Mutations in a minibinder against Surfeit locus protein 2

The starting design was a 65-residue minibinder that laid two helices against Surfeit locus protein 2 from flowering plants (Mesangiospermae), with the first helix making most of the contact. All structures and effects described here came from computer prediction, not measurement.

Starting design: QRQRRRSRRRRMRRLIRQYRILVRLFRRMLRVNNGGEPSPEEIEEVYEIARNKLIELLEQLEEAQ

Target: MAKKEEEENKGKEGGNLLGPPTFKEIDNGRFKCLETGHELLAHAMDSYAQSKHCRLGLIDAALTQNKPPLNMFKQDPLCRSKLICKLTGVTVNKSEEHIWKHINGKRFLSKLEQKEAEKETPNGMVEEKSEQTPQKNVKA

Predicted structure:
């Protein structure tokens, strides 16, 4: 059963996860996107910021800087349009929307919780049932 | 009028919850992946990203009025 990524807000959930690009004025009314090196006029800034080229550039910059949430991912060496989650081993489409969906997904969250528990066990190898419920983190 | 206020309050509450969830999630990721306490700089990056996301969602809500 296929579900459209665009059902919610035309894919805007998670679509600006990395925020706006950084523009630096280089001369009269011309600007440069520091993350991608792209040069443009002021009137094109809003449309460029939402362009796939810009958003991919922001992802690449975050990968290089090991900036969260991209510190949990690496570039798929076999597919330029994909990322590999370091925590789960799952291949994820290289887009902010898919990154957002993955880090909020049960698979990622369960693995994250497992890794946290591994850091807290002192030396006792207590084999308990694997029934874990997500912890409540919402205050009423 | 009352239904509109309840809808706006519900949306605002949802946005605040999303912000809190995001900050908490990113701090957990830093702790797990880096193997220690996040540096002040890493924590500031988390809040910056979460703040930018919240601002974007708020702008979309205002545009839709």
């Amino acid at each position: 059963m296929a579900k459209k990524e665009e059902e919610e807000n035309k894919g805007k959930e998670g679509g600006n996860l990395l925020g706006p690009p950084t523009f630096k004025e280089i001369d009269n009314g011309r600007f440069k996107c520091l993350e991608t090196g792209h040069e443009l006029l002021a009137h094109a800034m809003d449309s460029y910021a939402q362009s796939k080229h810009c958003r991919l550039g922001l992802i690449d910059a975050a990968l290089t800087q090991n900036k969260p949430p991209l510190n949990m991912f690496k570039q798929d060496p076999l597919c330029r349009s994909k990322l590999i989650c370091k925590l789960t081993g799952v291949t994820v489409n290289k887009s902010e929307e898919h990154i957002w969906k993955h880090i909020n997904g049960k698979r990622f969250l369960s693995k994250l919780e497992q890794k946290e528990a591994e850091k807290e066990t002192p030396n006792g190898m207590v084999e308990e049932k694997s029934e874990q419920t997500p912890q409540k983190n919402v205050k009423a | 009028q009352r239904q509109r206020r309840r809808s706006r309050r519900r949306r605002m509450r949802r946005l605040i919850r999303q912000y809190r969830i995001l900050v908490r999630l990113f701090r957990r990721m830093l702790r797990v992946n880096n193997g220690g306490e996040p540096s002040p700089e890493e924590i500031e990056e988390v809040y910056e990203i979460a703040r930018n996301k919240l601002i974007e969602l708020l702008e979309q809500l205002e545009e839709a009025q």

On the binder's first helix, Met29 sat among target Pro69, Met72, Ile103 and Phe108, while Leu22, Leu25, Phe26 and Leu30 covered the surrounding nonpolar surface. Binder Arg28 and Val32 met the target helix bearing Leu112 and Glu116. The binder's second helix reached target Lys12 and Asn16. All mutations below are in the binder.

Round 1 made p.Ile49Tyr, p.Lys53Glu and p.Glu56Thr on the second helix. Ile49 had grazed target Leu17, Lys67 and Pro68, Lys53 had skimmed target residues 12 to 16, and Glu56 had rested on target Asn16. The result was a predicted loss. The variant could not be placed reliably, but Glu53 may have been repelled by target Glu13.

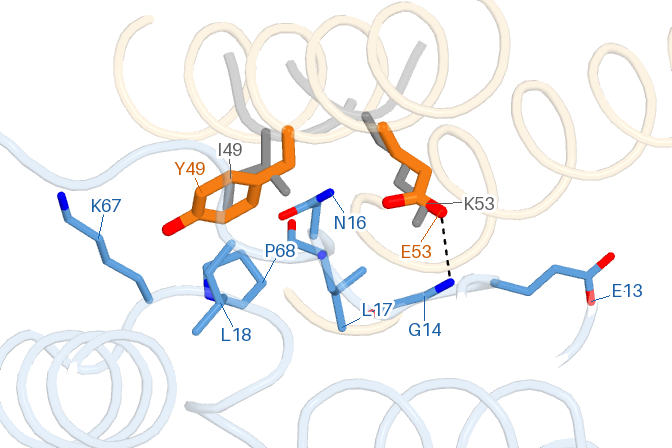
Binder p.Ile49Tyr and p.Lys53Glu near target Glu13, Leu17 and Lys67, with old side chains gray, new ones orange and target residues blue. Here and below, any dashes link polar atoms that lie close in one sampled model; only those that persist from model to model count as bonds in the text.

Round 2 combined p.Met29Phe, p.Leu30Met, p.Asn34Lys and p.Glu45Gln. Met29 had occupied the nonpolar patch and Leu30 had covered target Pro68, while Asn34 lightly touched target Asn71, and Glu45 target Lys67 and Pro68. Computed binding went down sharply, leaving no dependable pose. A rigid ring may have fitted the patch less well than flexible methionine.

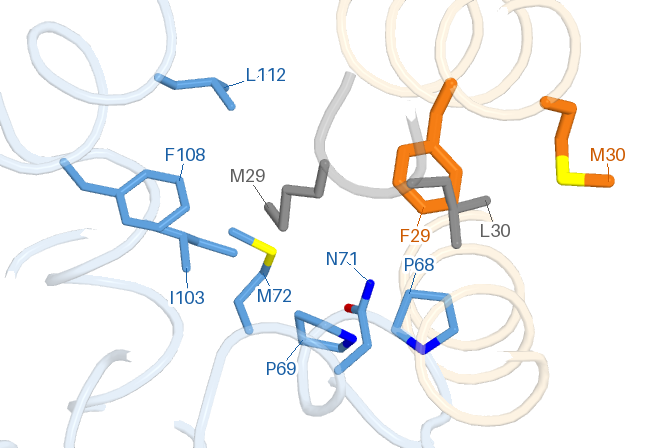
Binder p.Met29Phe and p.Leu30Met, overlaid on the earlier pose, with target Pro68, Met72 and Phe108.

Round 3 tried p.Arg24Asn, p.Met29Tyr, p.Asn33His and p.Asn52Tyr. Asn33 had hydrogen-bonded to the backbone of target Asn71 and, like Met29, touched target Met72. Asn52 had brushed target Gly19 and Pro20, and Arg24 had no regular partner. The variant was expected to be a much weaker binder. Its placement was uncertain, though bulky rings near target Met72 were a plausible cause.

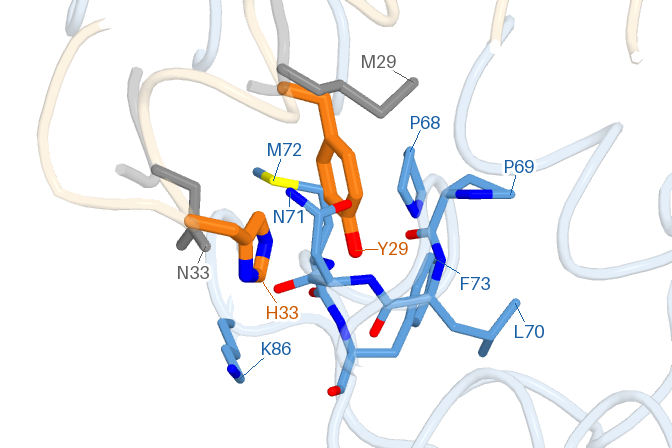
Binder p.Met29Tyr and p.Asn33His, overlaid on the earlier pose, with target Pro69, Asn71 and Met72.

Round 4 introduced p.Arg28Val, p.Met29Ile, p.Val32Asp and p.Glu56Asn. Besides Met29 and Glu56, this replaced Arg28, salt-bridged to target Glu116, and Val32, which lay against target Leu112, Lys115 and Glu116. The predicted loss was large, and no trustworthy pose emerged. Removing a positive charge and adding a negative one beside target Glu116 probably contributed.

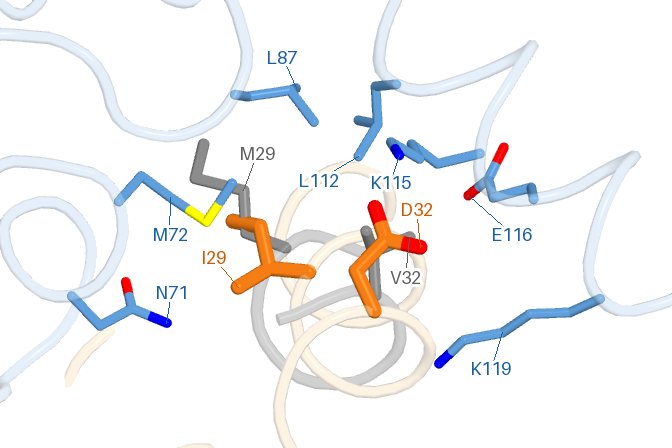
Binder p.Met29Ile and p.Val32Asp, overlaid on the earlier pose, with target Met72, Leu112 and Glu116.

Round 5 made p.Leu22Gly, p.Arg28Glu and p.Ile49Leu. Leu22 had leaned on target Trp100, Arg28 on target Leu112 and Glu116, and Ile49 had made only glancing contact. The set was predicted to weaken binding greatly. The new contacts were unclear, but glycine tends to destabilize helices, and Glu28 would have faced a like charge.

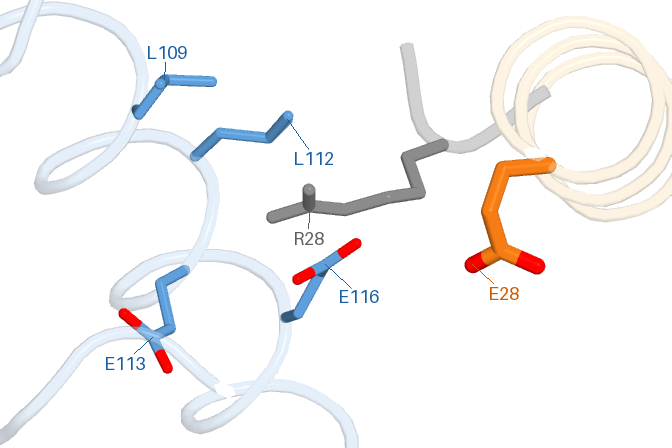
Binder p.Arg28Glu, overlaid on the earlier pose, with target Leu112 and Glu116.

Round 6 brought p.Gln18Glu, p.Lys53Glu, p.Glu56Ser and p.Gln60Ala. Gln18 and Lys53 had just reached target Glu13, while Glu56 met target Asn16 and Gln60 met target Lys12. These mutations were expected to hurt, so the starting design stayed. No pose was convincing, although two new acids near target Glu13 suggested repulsion.

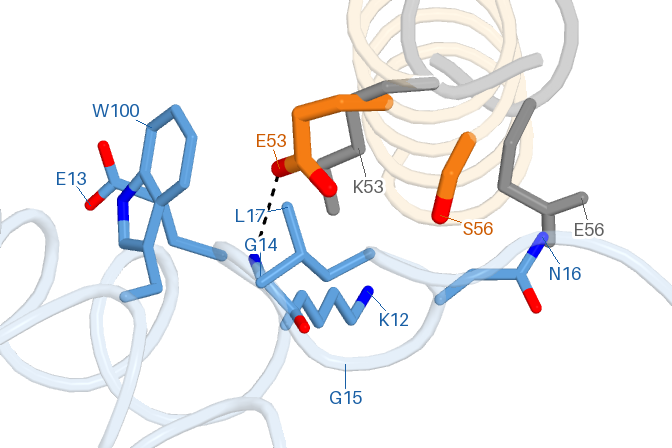
Binder p.Lys53Glu and p.Glu56Ser beside target Glu13, Asn16 and Trp100.

Round 7 tried p.Asn33Asp, p.Ile49Val and p.Gln60Arg. Asn33 had contacted target Asn71 and Met72, Ile49 had grazed target Lys67, and Gln60 had rested on target Lys12. Computed binding went up sharply, making this the best design so far. Asp33 formed a salt bridge with target Lys86 and Val49 settled against target Lys67, while Arg60 hardly reached target Lys12. The new charge pair was a likely contributor, though it was not tested alone.

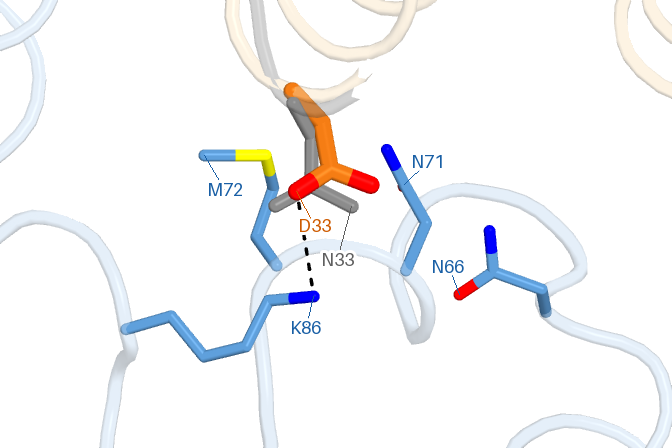
Binder p.Asn33Asp among target Asn66, Asn71, Met72 and Lys86.

Round 8 added p.Gln3Tyr, p.Arg10Glu, p.Glu45Asp and p.Leu57Arg to that design. Of the old residues, only Glu45 had a consistent contact, with target Lys67. This was a predicted gain, and all four mutations were carried forward. Asp45 touched both Lys67 and Pro68 of the target, Arg57 formed a salt bridge with target Glu13, and binder Asn52 gained a hydrogen bond to the backbone of target Leu18. Together these may have anchored the second helix.

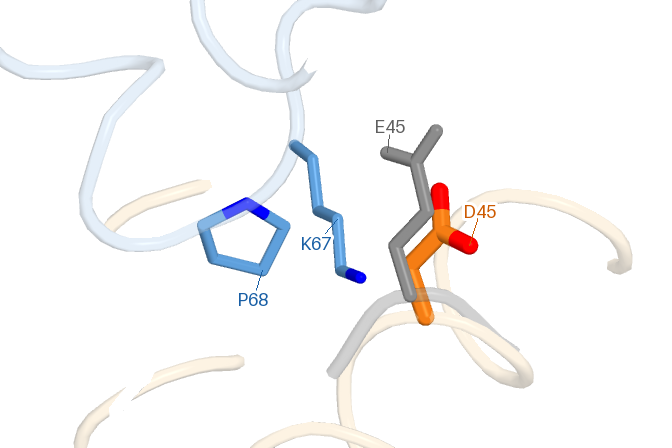
Binder p.Glu45Asp by target Lys67 and Pro68, with the old binder overlaid on the new pose.

Round 9 combined p.Gln18Arg, p.Leu30Ile and p.Glu56Phe. Gln18 had no lasting contact, Leu30 had covered target Pro68 and Asn71, and Glu56 had hydrogen-bonded to the backbone of target Asn16. The variant was expected to be a weaker binder than the round 8 design. Ile30 kept only target Pro68, and Phe56 touched target Asn16 without bonding to it. Binder Asn52 also lost its hydrogen bond, so a looser hold on the target loop seemed the likely cause.

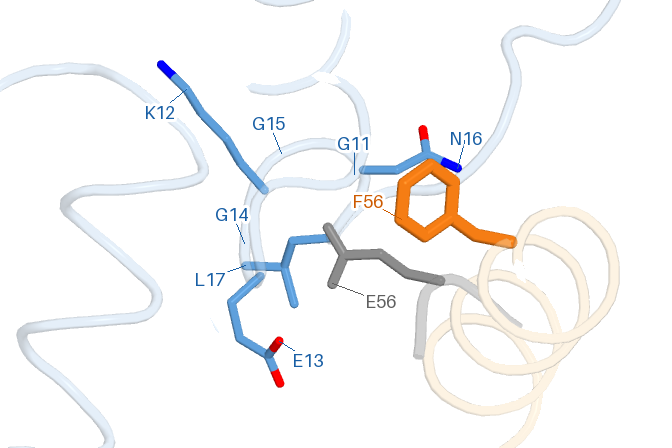
Binder p.Glu56Phe beside target Glu13, Gly14, Gly15 and Asn16.

Round 10 made p.Leu30Ala, p.Val32Leu and p.Glu42Asp. Leu30 had lain on target Pro68 and Asn71, Val32 on target Leu112 and Lys115, and Glu42 had no regular partner. Computed binding fell steeply. Ala30 scarcely reached the target, and Leu32 lost target Leu112 despite gaining a backbone hydrogen bond to target Lys119. Binder Phe26 and Asp45 also came off target Pro68, and uncovering that proline may have outweighed the contacts gained elsewhere.

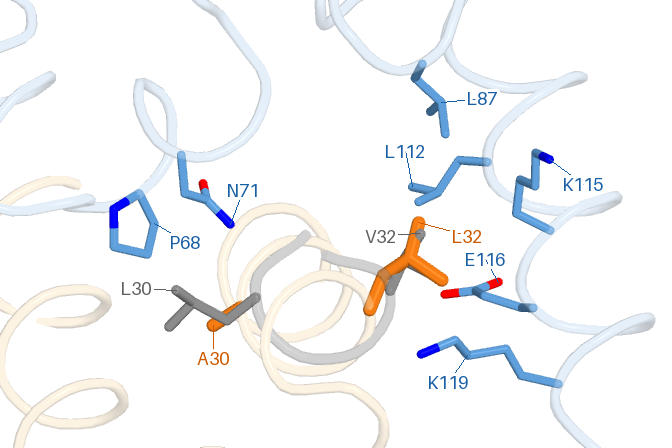
Binder p.Val32Leu and p.Leu30Ala with target Pro68, Asn71, Leu112 and Lys115.

Round 11 introduced p.Leu25Met, p.Arg31Gln and p.Glu56Tyr. Leu25 had skimmed target Leu109 and Leu112, Arg31 had no stable contact, and Glu56 had held the backbone of target Asn16. The set was predicted to weaken binding. The binder shifted, with Met25 on target Ile103 and Tyr56 on target Asn16 and Gly19. This packing apparently did not repay the hydrogen bonds lost at binder positions 52 and 56.

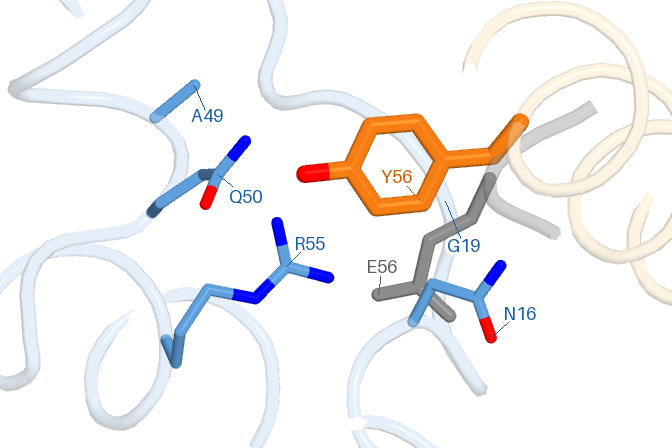
Binder p.Glu56Tyr by target Asn16 and Gly19, with the old binder overlaid on the new pose.

Round 12 tried p.Arg20Gln, p.Arg27Lys and p.Leu30Ile. Neither arginine had consistently engaged the target, whereas Leu30 had touched target Pro68 and Asn71. Computed binding was essentially unchanged, and the mutations were not kept. Ile30 still covered target Pro68, which suggested that isoleucine was tolerated and that the loss in round 9 came from its companion mutations.

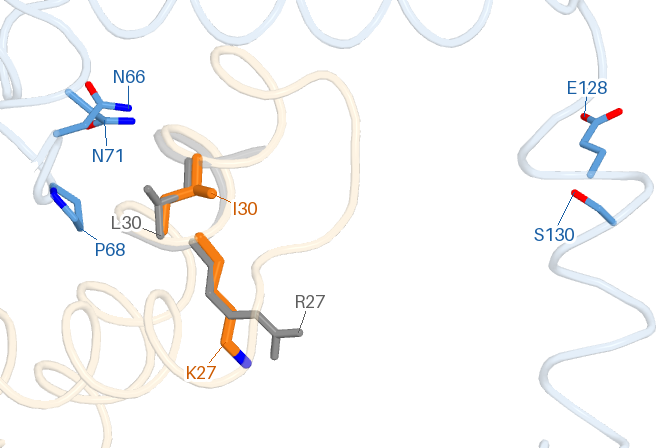
Binder p.Leu30Ile and p.Arg27Lys near target Asn66, Pro68 and Asn71.

Round 13 brought p.Asp45His, p.Asn52Thr and p.Arg60His. Asp45 had met target Lys67 and Pro68, Asn52 had bonded to target Leu18 and lain on target Gly19, and Arg60 had brushed the target around Lys12. The changes were expected to hurt. His45 kept only target Lys67, Thr52 made faint contact, and His60 made none that lasted. Threonine was perhaps too short to reach the target backbone.

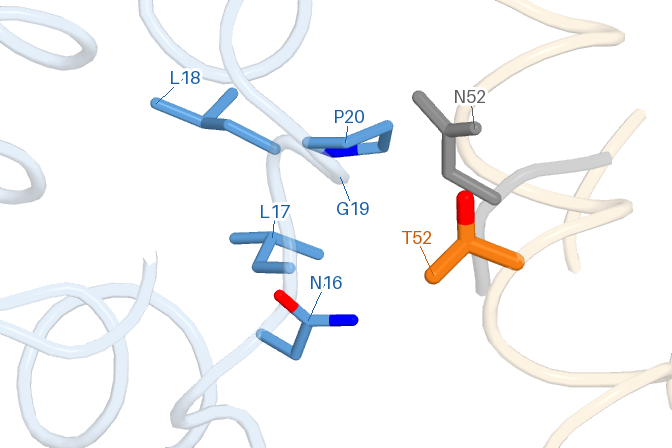
Binder p.Asn52Thr beside target Asn16, Leu18 and Gly19.

Round 14 combined p.Arg13Lys, p.Asn52Lys and p.Lys53Met. Arg13 had no regular partner, Asn52 had held target Leu18, and Lys53 had paired with target Glu13 while touching target Trp100. Computed binding went down. Lys52 lay on target Gly19 and Pro20 without the hydrogen bond, and Met53 moved to target Leu17. Losing the amide at position 52 was a plausible reason.

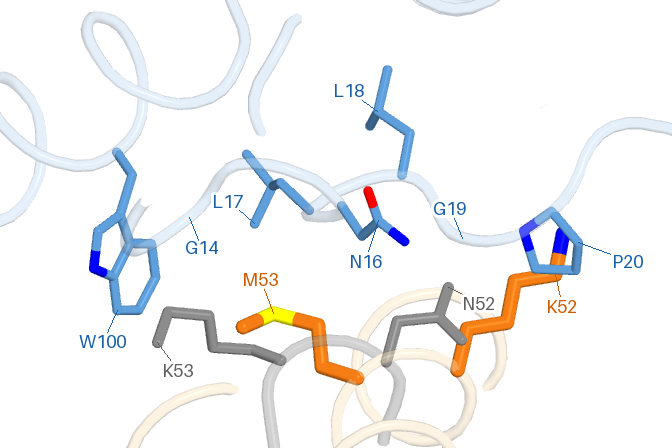
Binder p.Asn52Lys and p.Lys53Met with target Leu17, Gly19, Pro20 and Trp100.

Round 15 made p.Leu25His, p.Val49Leu and p.Asn52Gln. Leu25 had grazed target Leu109 and Leu112, Val49 had rested on target Lys67, and Asn52 had bonded to target Leu18. A large predicted loss followed. His25 bonded to the backbone of target Ile103, and Leu49 reached target Leu18, Pro68 and Pro69. However, Gln52 lacked the hydrogen bond, and binder Glu48 lost a salt bridge to target Lys67. The longer side chains may have unseated the second helix.

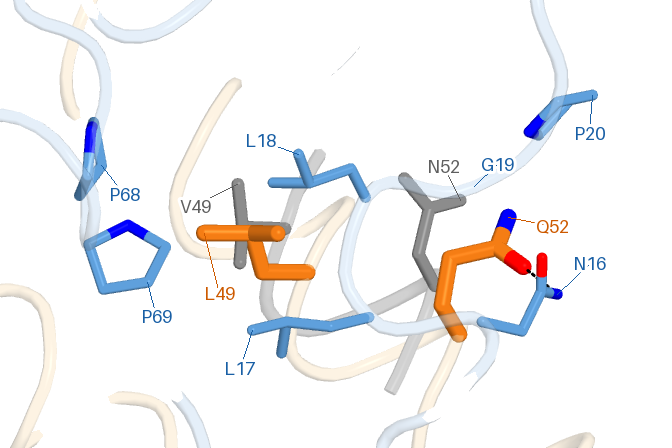
Binder p.Asn52Gln and p.Val49Leu with target Leu18, Gly19, Pro68 and Pro69.

Round 16 tried p.Leu22Ser, p.Val46Ala and p.Lys53Ile. Leu22 and Lys53 had both touched target Trp100, Lys53 had also paired with target Glu13, and Val46 had brushed target Pro68. The set was predicted to strengthen binding and was kept. Ile53 lay against target Leu17 and Trp100, binder Phe26 reached that tryptophan as Ser22 withdrew, and binder Asn52 bonded to the backbone of target Leu17. Better nonpolar packing may have outweighed the salt bridges lost at binder positions 48 and 53.

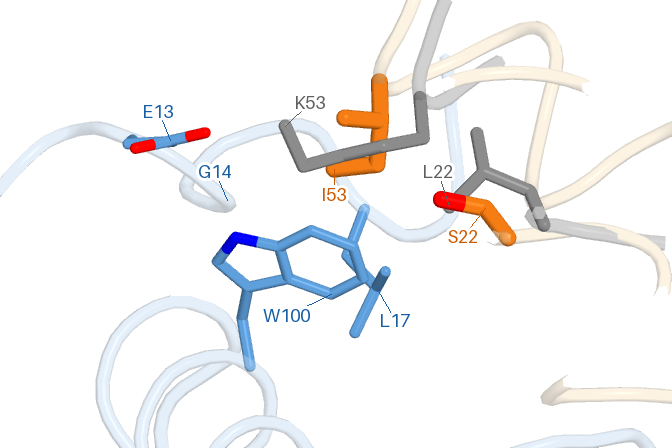
Binder p.Lys53Ile and p.Leu22Ser near target Glu13, Leu17 and Trp100.

The round 16 design was the best overall, carrying the mutations of rounds 7, 8 and 16. Its interface was modelled with confidence, and it was expected to be a much stronger binder than the start.

Final design: QRYRRRSRRERMRRLIRQYRISVRLFRRMLRVDNGGEPSPEEIEDAYEVARNILIERLERLEEAQ

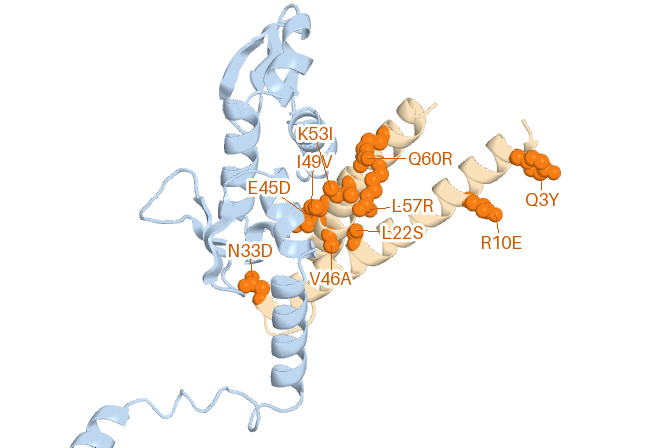
The whole final complex, with the target pale blue, the binder pale orange and side chains that differ from the start as orange spheres.

On the binder's first helix, the predictions favored a nonpolar core: aromatic Phe26 and flexible Met29 over the target patch around Pro69 and Ile103, leucine or isoleucine at position 30 on target Pro68, and compact Val32 against target Leu112. Complementary charges flanked it, with Arg28 facing target Glu116 and Asp33 facing target Lys86. On the second helix, they favored short side chains at 45 and 49, nonpolar Ile53 against target Leu17 and Trp100, Arg57 opposite target Glu13, and Asn52 and Glu56 hydrogen-bonding to the backbone of the target's loop from Gly14 to Leu17.

The predictions disfavored replacing binder Arg28, Met29, Asn52 or Glu56, shrinking position 30 to alanine, enlarging 32 or 49, and placing an acid at 32 or 53. Because mutations always came in groups, these preferences were inferred from patterns across rounds and were not established one residue at a time.